# Side-chain substitutions in a minibinder against a YtzH-like protein

The target was a YtzH-like protein from Bacillaceae.

Target sequence: MPLTSKDQLHILYDLLSEQSEVCQGSISECQQIQRLVHSLLSKEDVTNKEVLDLLPDIYHYGRQGELAEDLSQHISNHTTHLQQWTNSIQASNDS

Starting binder sequence: SEELESVLLKLYVLLRNGTATEKDKREIRRKLLAFGFSKKAVRNVFKGYIGMRFLRIQLVKLIN

All structures and effects described here came from computational modelling and scoring of the interface, and none was measured in an experiment.

## The arginines facing the target's acidic residues

The first candidate carried Arg56Tyr, in helix 4 of the binder. Arg56 lay against the target's Ile11 and Leu15 and formed a salt bridge with Glu18. The substitution was predicted to be strongly deleterious, so the starting design remained the current lead. No reliable bound arrangement emerged. Arginine probably suited this site by offering both an aliphatic stem to the hydrophobic residues and a positive tip to the glutamate.

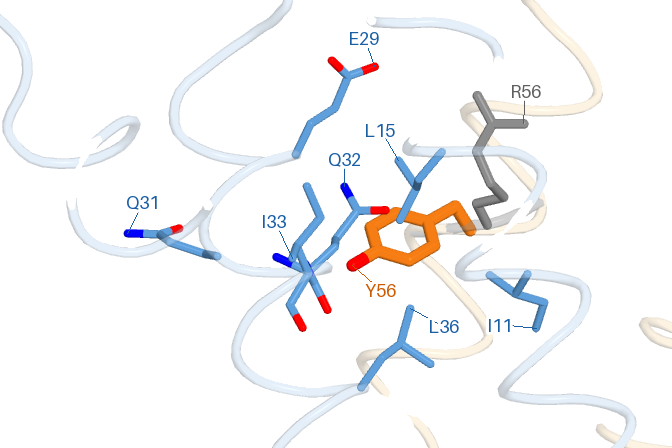
Arg56Tyr laid onto the earlier design's pose, with the old side chain in gray, the new one in orange, and target residues including Ile11, Leu15 and Gln32 in blue. Throughout, dashed lines are the polar contacts of just the one model drawn; the description keeps to bonds found in a majority of the models.

Arg16Tyr made the same exchange in helix 1, where the arginine rested on the target's His10, hydrogen-bonded to it and paired with Asp14. Predicted affinity was far lower than for the current lead. The binder could not be placed with confidence, plausibly because a neutral phenol cannot replace the charge pairing with Asp14.

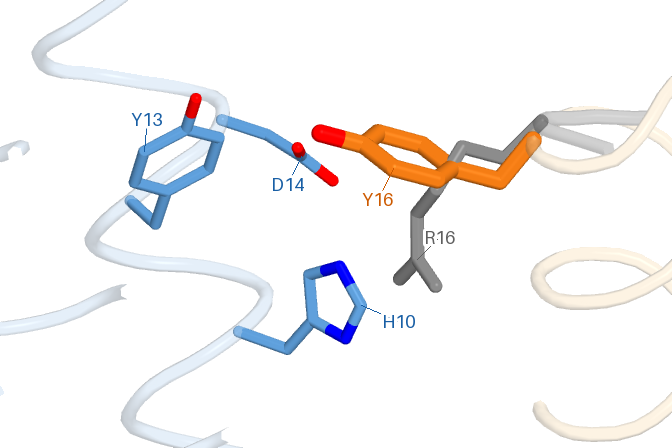
Arg16Tyr superimposed on the earlier pose, beside the target's His10, Tyr13 and Asp14.

Back in helix 4, Arg53Tyr replaced a residue that formed salt bridges with the target's Glu18 and Glu29. This candidate was far inferior by the score and was set aside. Its docking was uncertain, but a positive charge between these carboxylates seemed likely to matter.

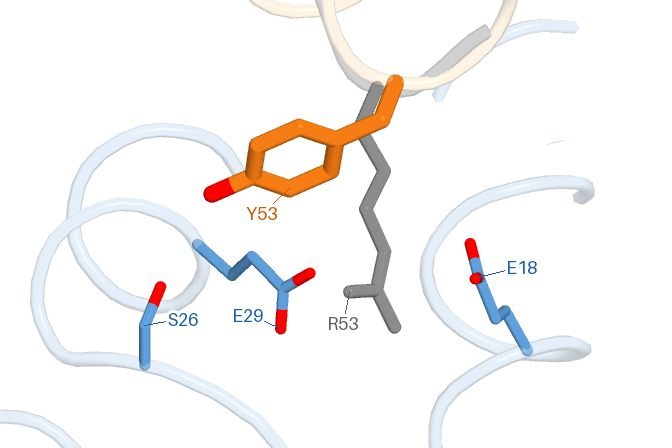
Arg53Tyr with the target's Glu18, Ser26 and Glu29.

## The C-terminal contacts and the middle of helix 1

Ile63Tyr altered the binder's C-terminal loop, where isoleucine nestled among the target's Leu3, Gln8 and Leu36 while its backbone hydrogen-bonded to Arg35. The change was predicted to weaken binding greatly and was not kept. There was no trustworthy complex to inspect, although the ring may simply have been too large for the space.

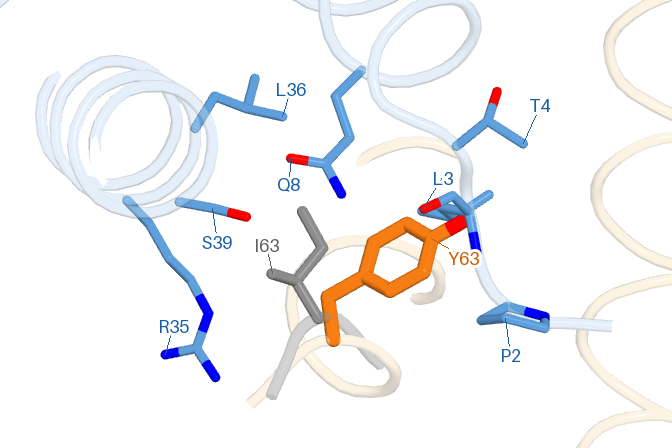
Ile63Tyr overlaid on the earlier pose, among target residues including Leu3, Gln8, Arg35 and Leu36.

The next candidate combined Tyr12Asn with Arg53Tyr. In the current lead, the binder's Tyr12 hydrogen-bonded to the target's Asp14, and Arg53 bridged Glu18 and Glu29. Together the substitutions were predicted to be very harmful, and the binding mode was unresolved. Since Arg53Tyr had already done badly alone, the result revealed little about asparagine at position 12.

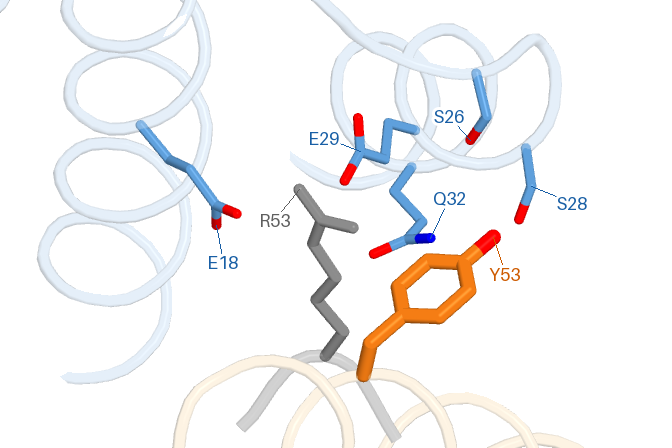
Arg53Tyr from the double substitution, laid onto the earlier pose near the target's Glu18, Ser26 and Glu29.

Ile63Thr put a smaller, polar side chain where isoleucine had touched the target's Leu3, Gln8 and Leu36. Predicted affinity was lower, and the current lead stood. Thr63 hydrogen-bonded to Gln8 but gave up the packing and the backbone bond to Arg35. Elsewhere, the binder's Glu5 lost contact with Pro2, and its Arg53 lost the salt bridge to Glu29. The new hydrogen bond apparently did not repay the loss of nonpolar contact.

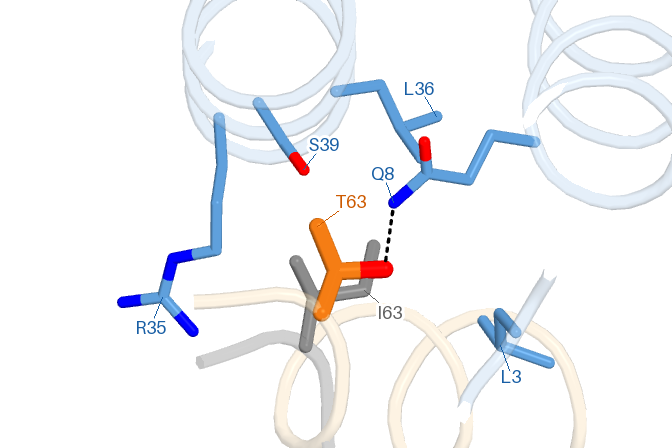
Ile63Thr with the target's Leu3, Gln8, Arg35, Leu36 and Ser39.

Val60Leu lengthened a helix 4 side chain that sat against the target's Gln32, Arg35 and Leu36, at a position whose backbone also bonded to Arg35. By the score, it was far inferior to the current lead. Modelling gave no dependable placement. The site was probably tight enough that an extra carbon and a different branch point could not be accommodated.

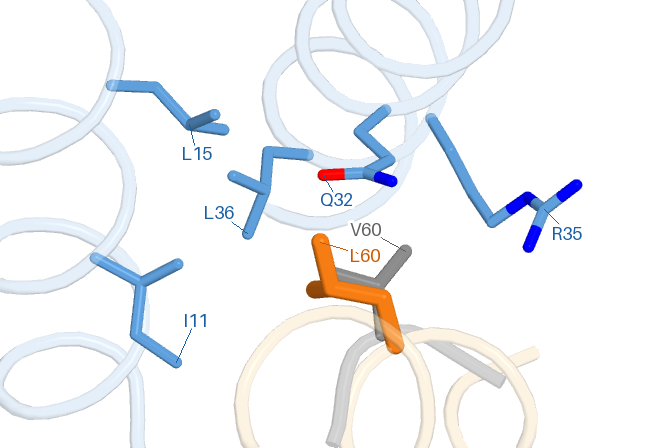
Val60Leu with target residues including Gln32, Arg35 and Leu36.

Val13Tyr changed a helix 1 residue that had no consistent contact with the target. It was predicted to strengthen binding greatly, and this candidate became the current lead. The new tyrosine lay against the target's Asp7 and His10 and hydrogen-bonded to both. The binder's Tyr12 also gained contact with Ile11, and its Tyr49 with Glu18, while its Glu2 left Met1. The longer side chain seemed to span a gap that valine could not, delivering a hydroxyl to polar partners.

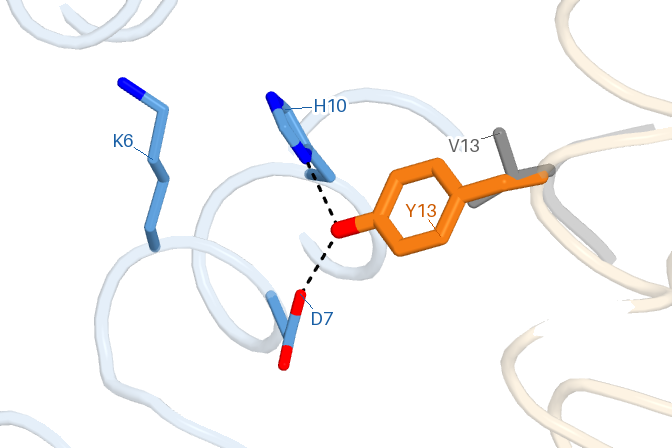
Val13Tyr with the target's Lys6, Asp7 and His10.

On that background, Leu62Phe replaced a helix 4 residue that likewise made no persistent contact with the target. The substitution was predicted to be beneficial and joined Val13Tyr in the current lead. Phe62 did not engage the target steadily either, so the contacts did not explain the gain.

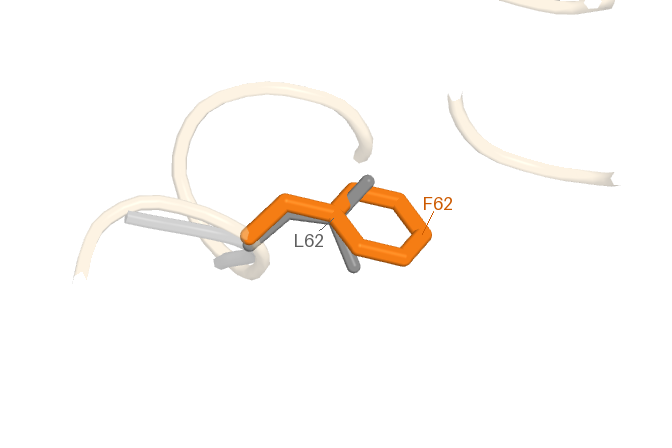
Leu62Phe, with no target residue close enough to be drawn.

## The charged patch and the start of helix 1

Arg53Tyr was then made in the updated lead, where the arginine leaned on the target's Glu18 and formed salt bridges with it and Glu29. Predicted affinity was much lower, and arginine stayed. This time the complex could be interpreted: Tyr53 hydrogen-bonded to the target's Ser26 and rested against Glu29. These neutral contacts appeared to be a poor exchange for the salt bridges.

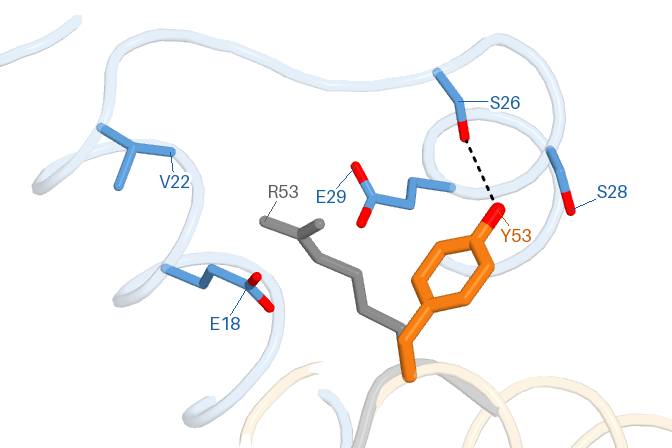
Arg53Tyr with target residues including Glu18, Ser26 and Glu29.

Leu9Tyr enlarged a helix 1 residue that touched the target's Leu3 and Asp7. It was predicted to be strongly deleterious and was dropped. Tyr9 kept both contacts and added a hydrogen bond to Asp7, but the binder's Tyr13 lost its hold on Asp7 and its hydrogen bond to His10. One helical turn apart, the two tyrosines probably competed for the same patch.

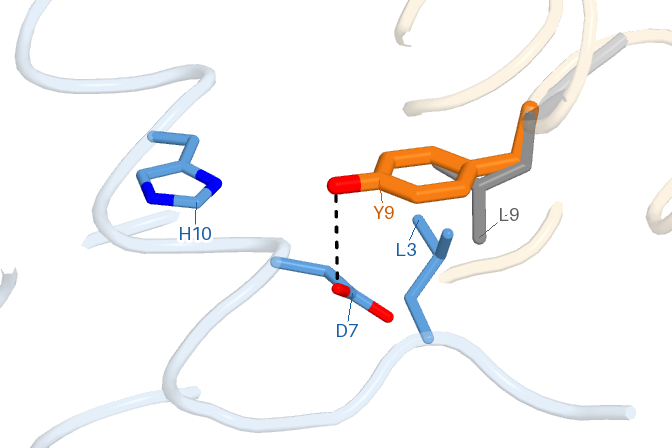
Leu9Tyr with the target's Leu3, Asp7 and His10.

Leu9Gly and Arg56Ala came together, at the leucine that met the target's Leu3 and Asp7 and the arginine that met Ile11, Leu15 and Glu18. The pair was far inferior to the current lead by the score, and no convincing complex was obtained. Both substitutions removed packing surface, and glycine may also have loosened helix 1, but their effects could not be separated.

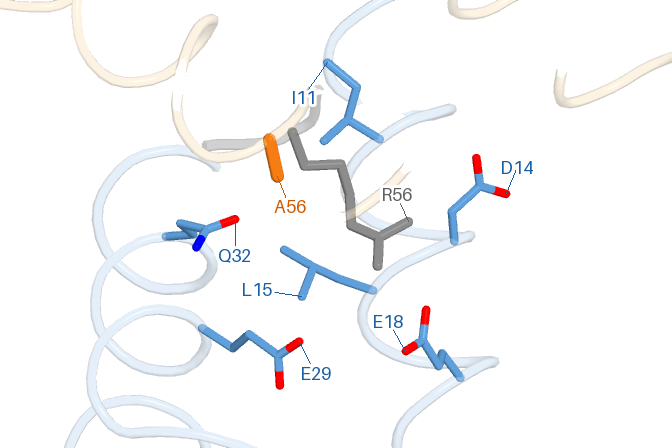
Arg56Ala from the double substitution, overlaid on the earlier pose near the target's Ile11, Leu15 and Glu18.

Glu5Ala shortened a helix 1 residue that touched the target's Pro2 and hydrogen-bonded to the backbone of Leu3. The change was predicted to be neutral, leaving the current lead in place. Ala5 only grazed the target's Met1, the binder's Leu9 lost contact with Leu3, and its Arg53 lost the bridge to Glu29. That these losses went unpenalized suggested that Glu5 contributed little overall.

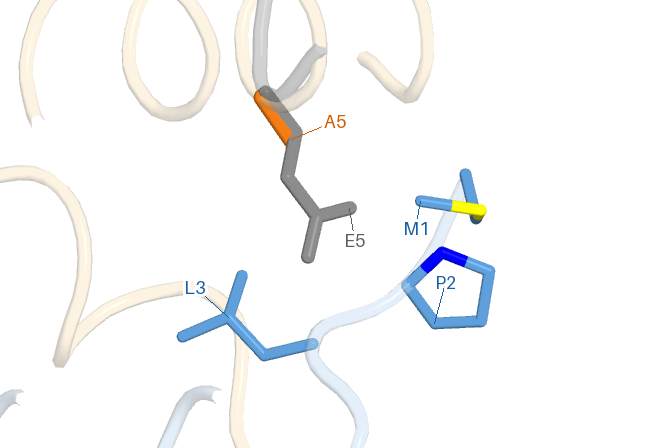
Glu5Ala with the target's Met1, Pro2 and Leu3.

Another candidate paired Arg16Glu with Arg53Val. Arg16 had lain along the target's His10 and Asp14, forming a salt bridge with the latter, and Arg53 had engaged Glu18 and Glu29. The combination was predicted to weaken binding severely and was not carried forward. The binder found no well-defined position. Repulsion between Glu16 and the target's Asp14 and the loss of charge at position 53 were both plausible causes, though neither was isolated.

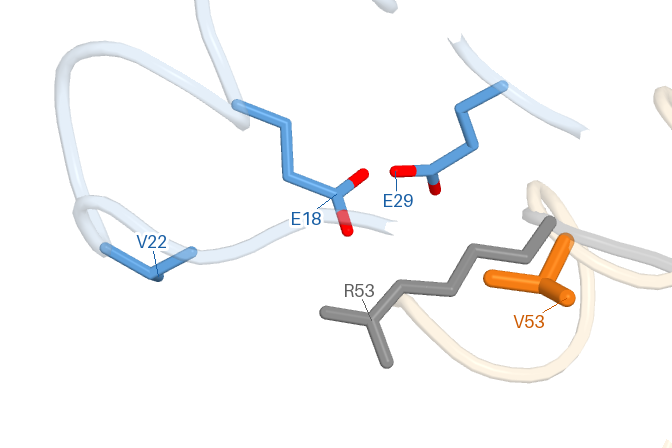
Arg53Val from the double substitution, superimposed on the earlier pose with the target's Glu18, Val22 and Glu29.

Arg56Thr placed a short, branched residue where arginine covered the target's Ile11 and Leu15 and paired with Glu18. Predicted affinity fell far below that of the current lead. Thr56 reached only Ile11. The binder's Arg53 also stopped packing against Glu18, although its Tyr12 gained contact with His10 and a hydrogen bond to that residue's backbone. Like tyrosine and alanine, threonine presumably lacked the combination of reach and charge that suited this site.

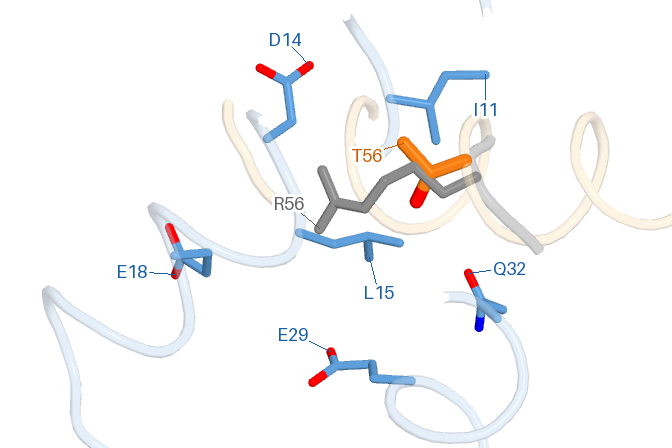
Arg56Thr with target residues including Ile11, Leu15 and Glu18.

## The edges of the interface

Tyr49Arg and Ile63Val were introduced together. Tyr49, in helix 4, touched the target's Glu18 and Val22 and hydrogen-bonded to Glu21, while Ile63 sat against Leu3, Gln8 and Leu36. The pair was predicted to be helpful, and both entered the current lead. Arg49 stayed against Glu18 and formed salt bridges with it and Glu21. Val63 contacted Gln8 and Arg35, with a hydrogen bond from its backbone to Arg35. Added positive charge probably suited the acidic patch, and valine, unlike the similarly sized threonine, kept position 63 nonpolar. Neither substitution was tested alone, so the gain could be assigned only to the pair.

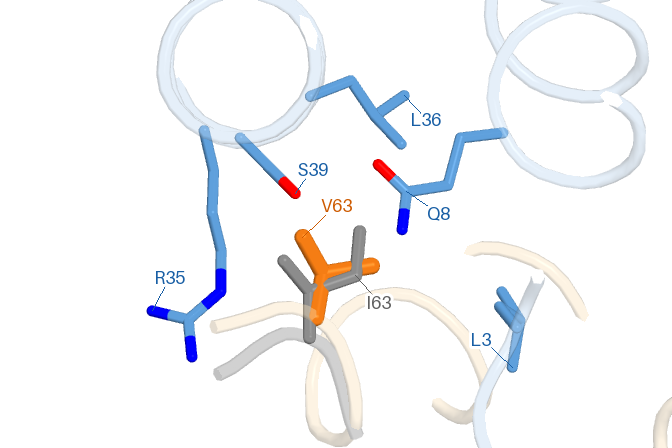
Ile63Val from the double substitution, with the target's Leu3, Gln8, Arg35, Leu36 and Ser39.

Glu5Leu put a hydrophobic residue where glutamate touched the target's Pro2 and Leu3 and hydrogen-bonded to the Leu3 backbone. It was predicted to be harmless but no real improvement, so Glu5 was retained. Leu5 kept the packing without the hydrogen bond, and the binder's Arg56 gained a salt bridge to Glu29. As with alanine, the result pointed to a tolerant position.

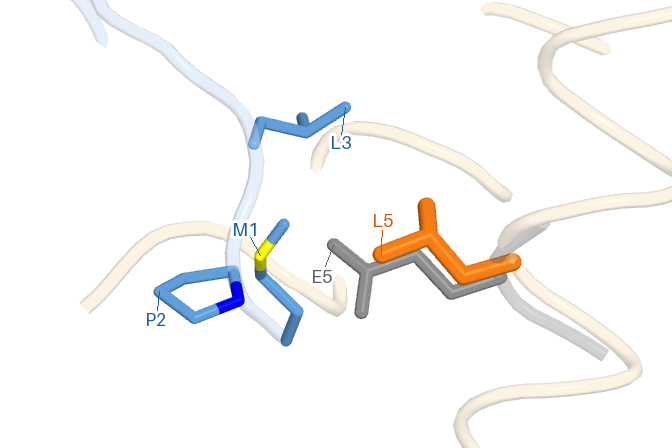
Glu5Leu with the target's Met1, Pro2 and Leu3.

## The interface as a whole

The best design carried Val13Tyr, Tyr49Arg, Leu62Phe and Ile63Val. Its predicted affinity was far higher than that of the starting binder, and its interface was modelled with confidence.

Final binder sequence: SEELESVLLKLYYLLRNGTATEKDKREIRRKLLAFGFSKKAVRNVFKGRIGMRFLRIQLVKFVN

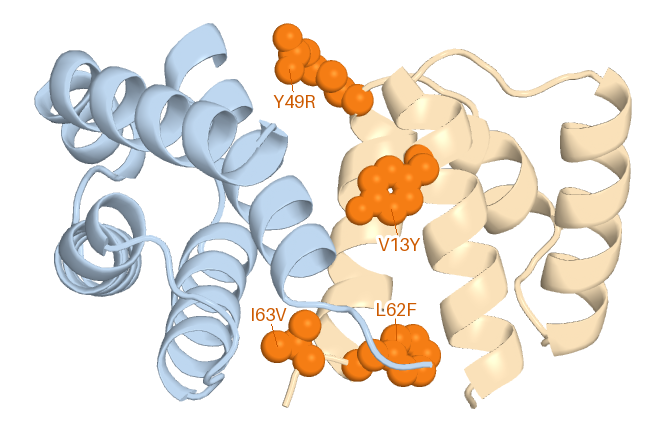
The whole final complex, with the target in pale blue, the binder in pale orange and the side chains that differ from the start as orange spheres.

The predictions favored a binder that met this target's acidic surface with long, positive side chains: Arg16 against Asp14, Arg53 between Glu18 and Glu29, and Arg56 reaching across Ile11 and Leu15 to Glu18. Arg49 extended that pattern to Glu21, though its support came only in combination with Val63. In helix 1, the largest gain came from a tyrosine at binder position 13, where it could both pack and hydrogen-bond with the target's Asp7 and His10.

Beside these polar contacts, the predictions favored aliphatic binder residues of the appropriate size: leucine at 9, valine at 60, and valine or isoleucine at 63. The binder's Tyr12 and Leu59 both touched the target's Ile11, but neither was varied on its own. Phenylalanine was preferred at 62 for reasons the contacts did not reveal, and position 5 accepted glutamate, alanine or leucine. The changes to avoid were removing the arginines at 16, 53 or 56, adding bulk at 60 or 63, making 63 polar, and placing a tyrosine at 9, where it appeared to compete with the binder's Tyr13.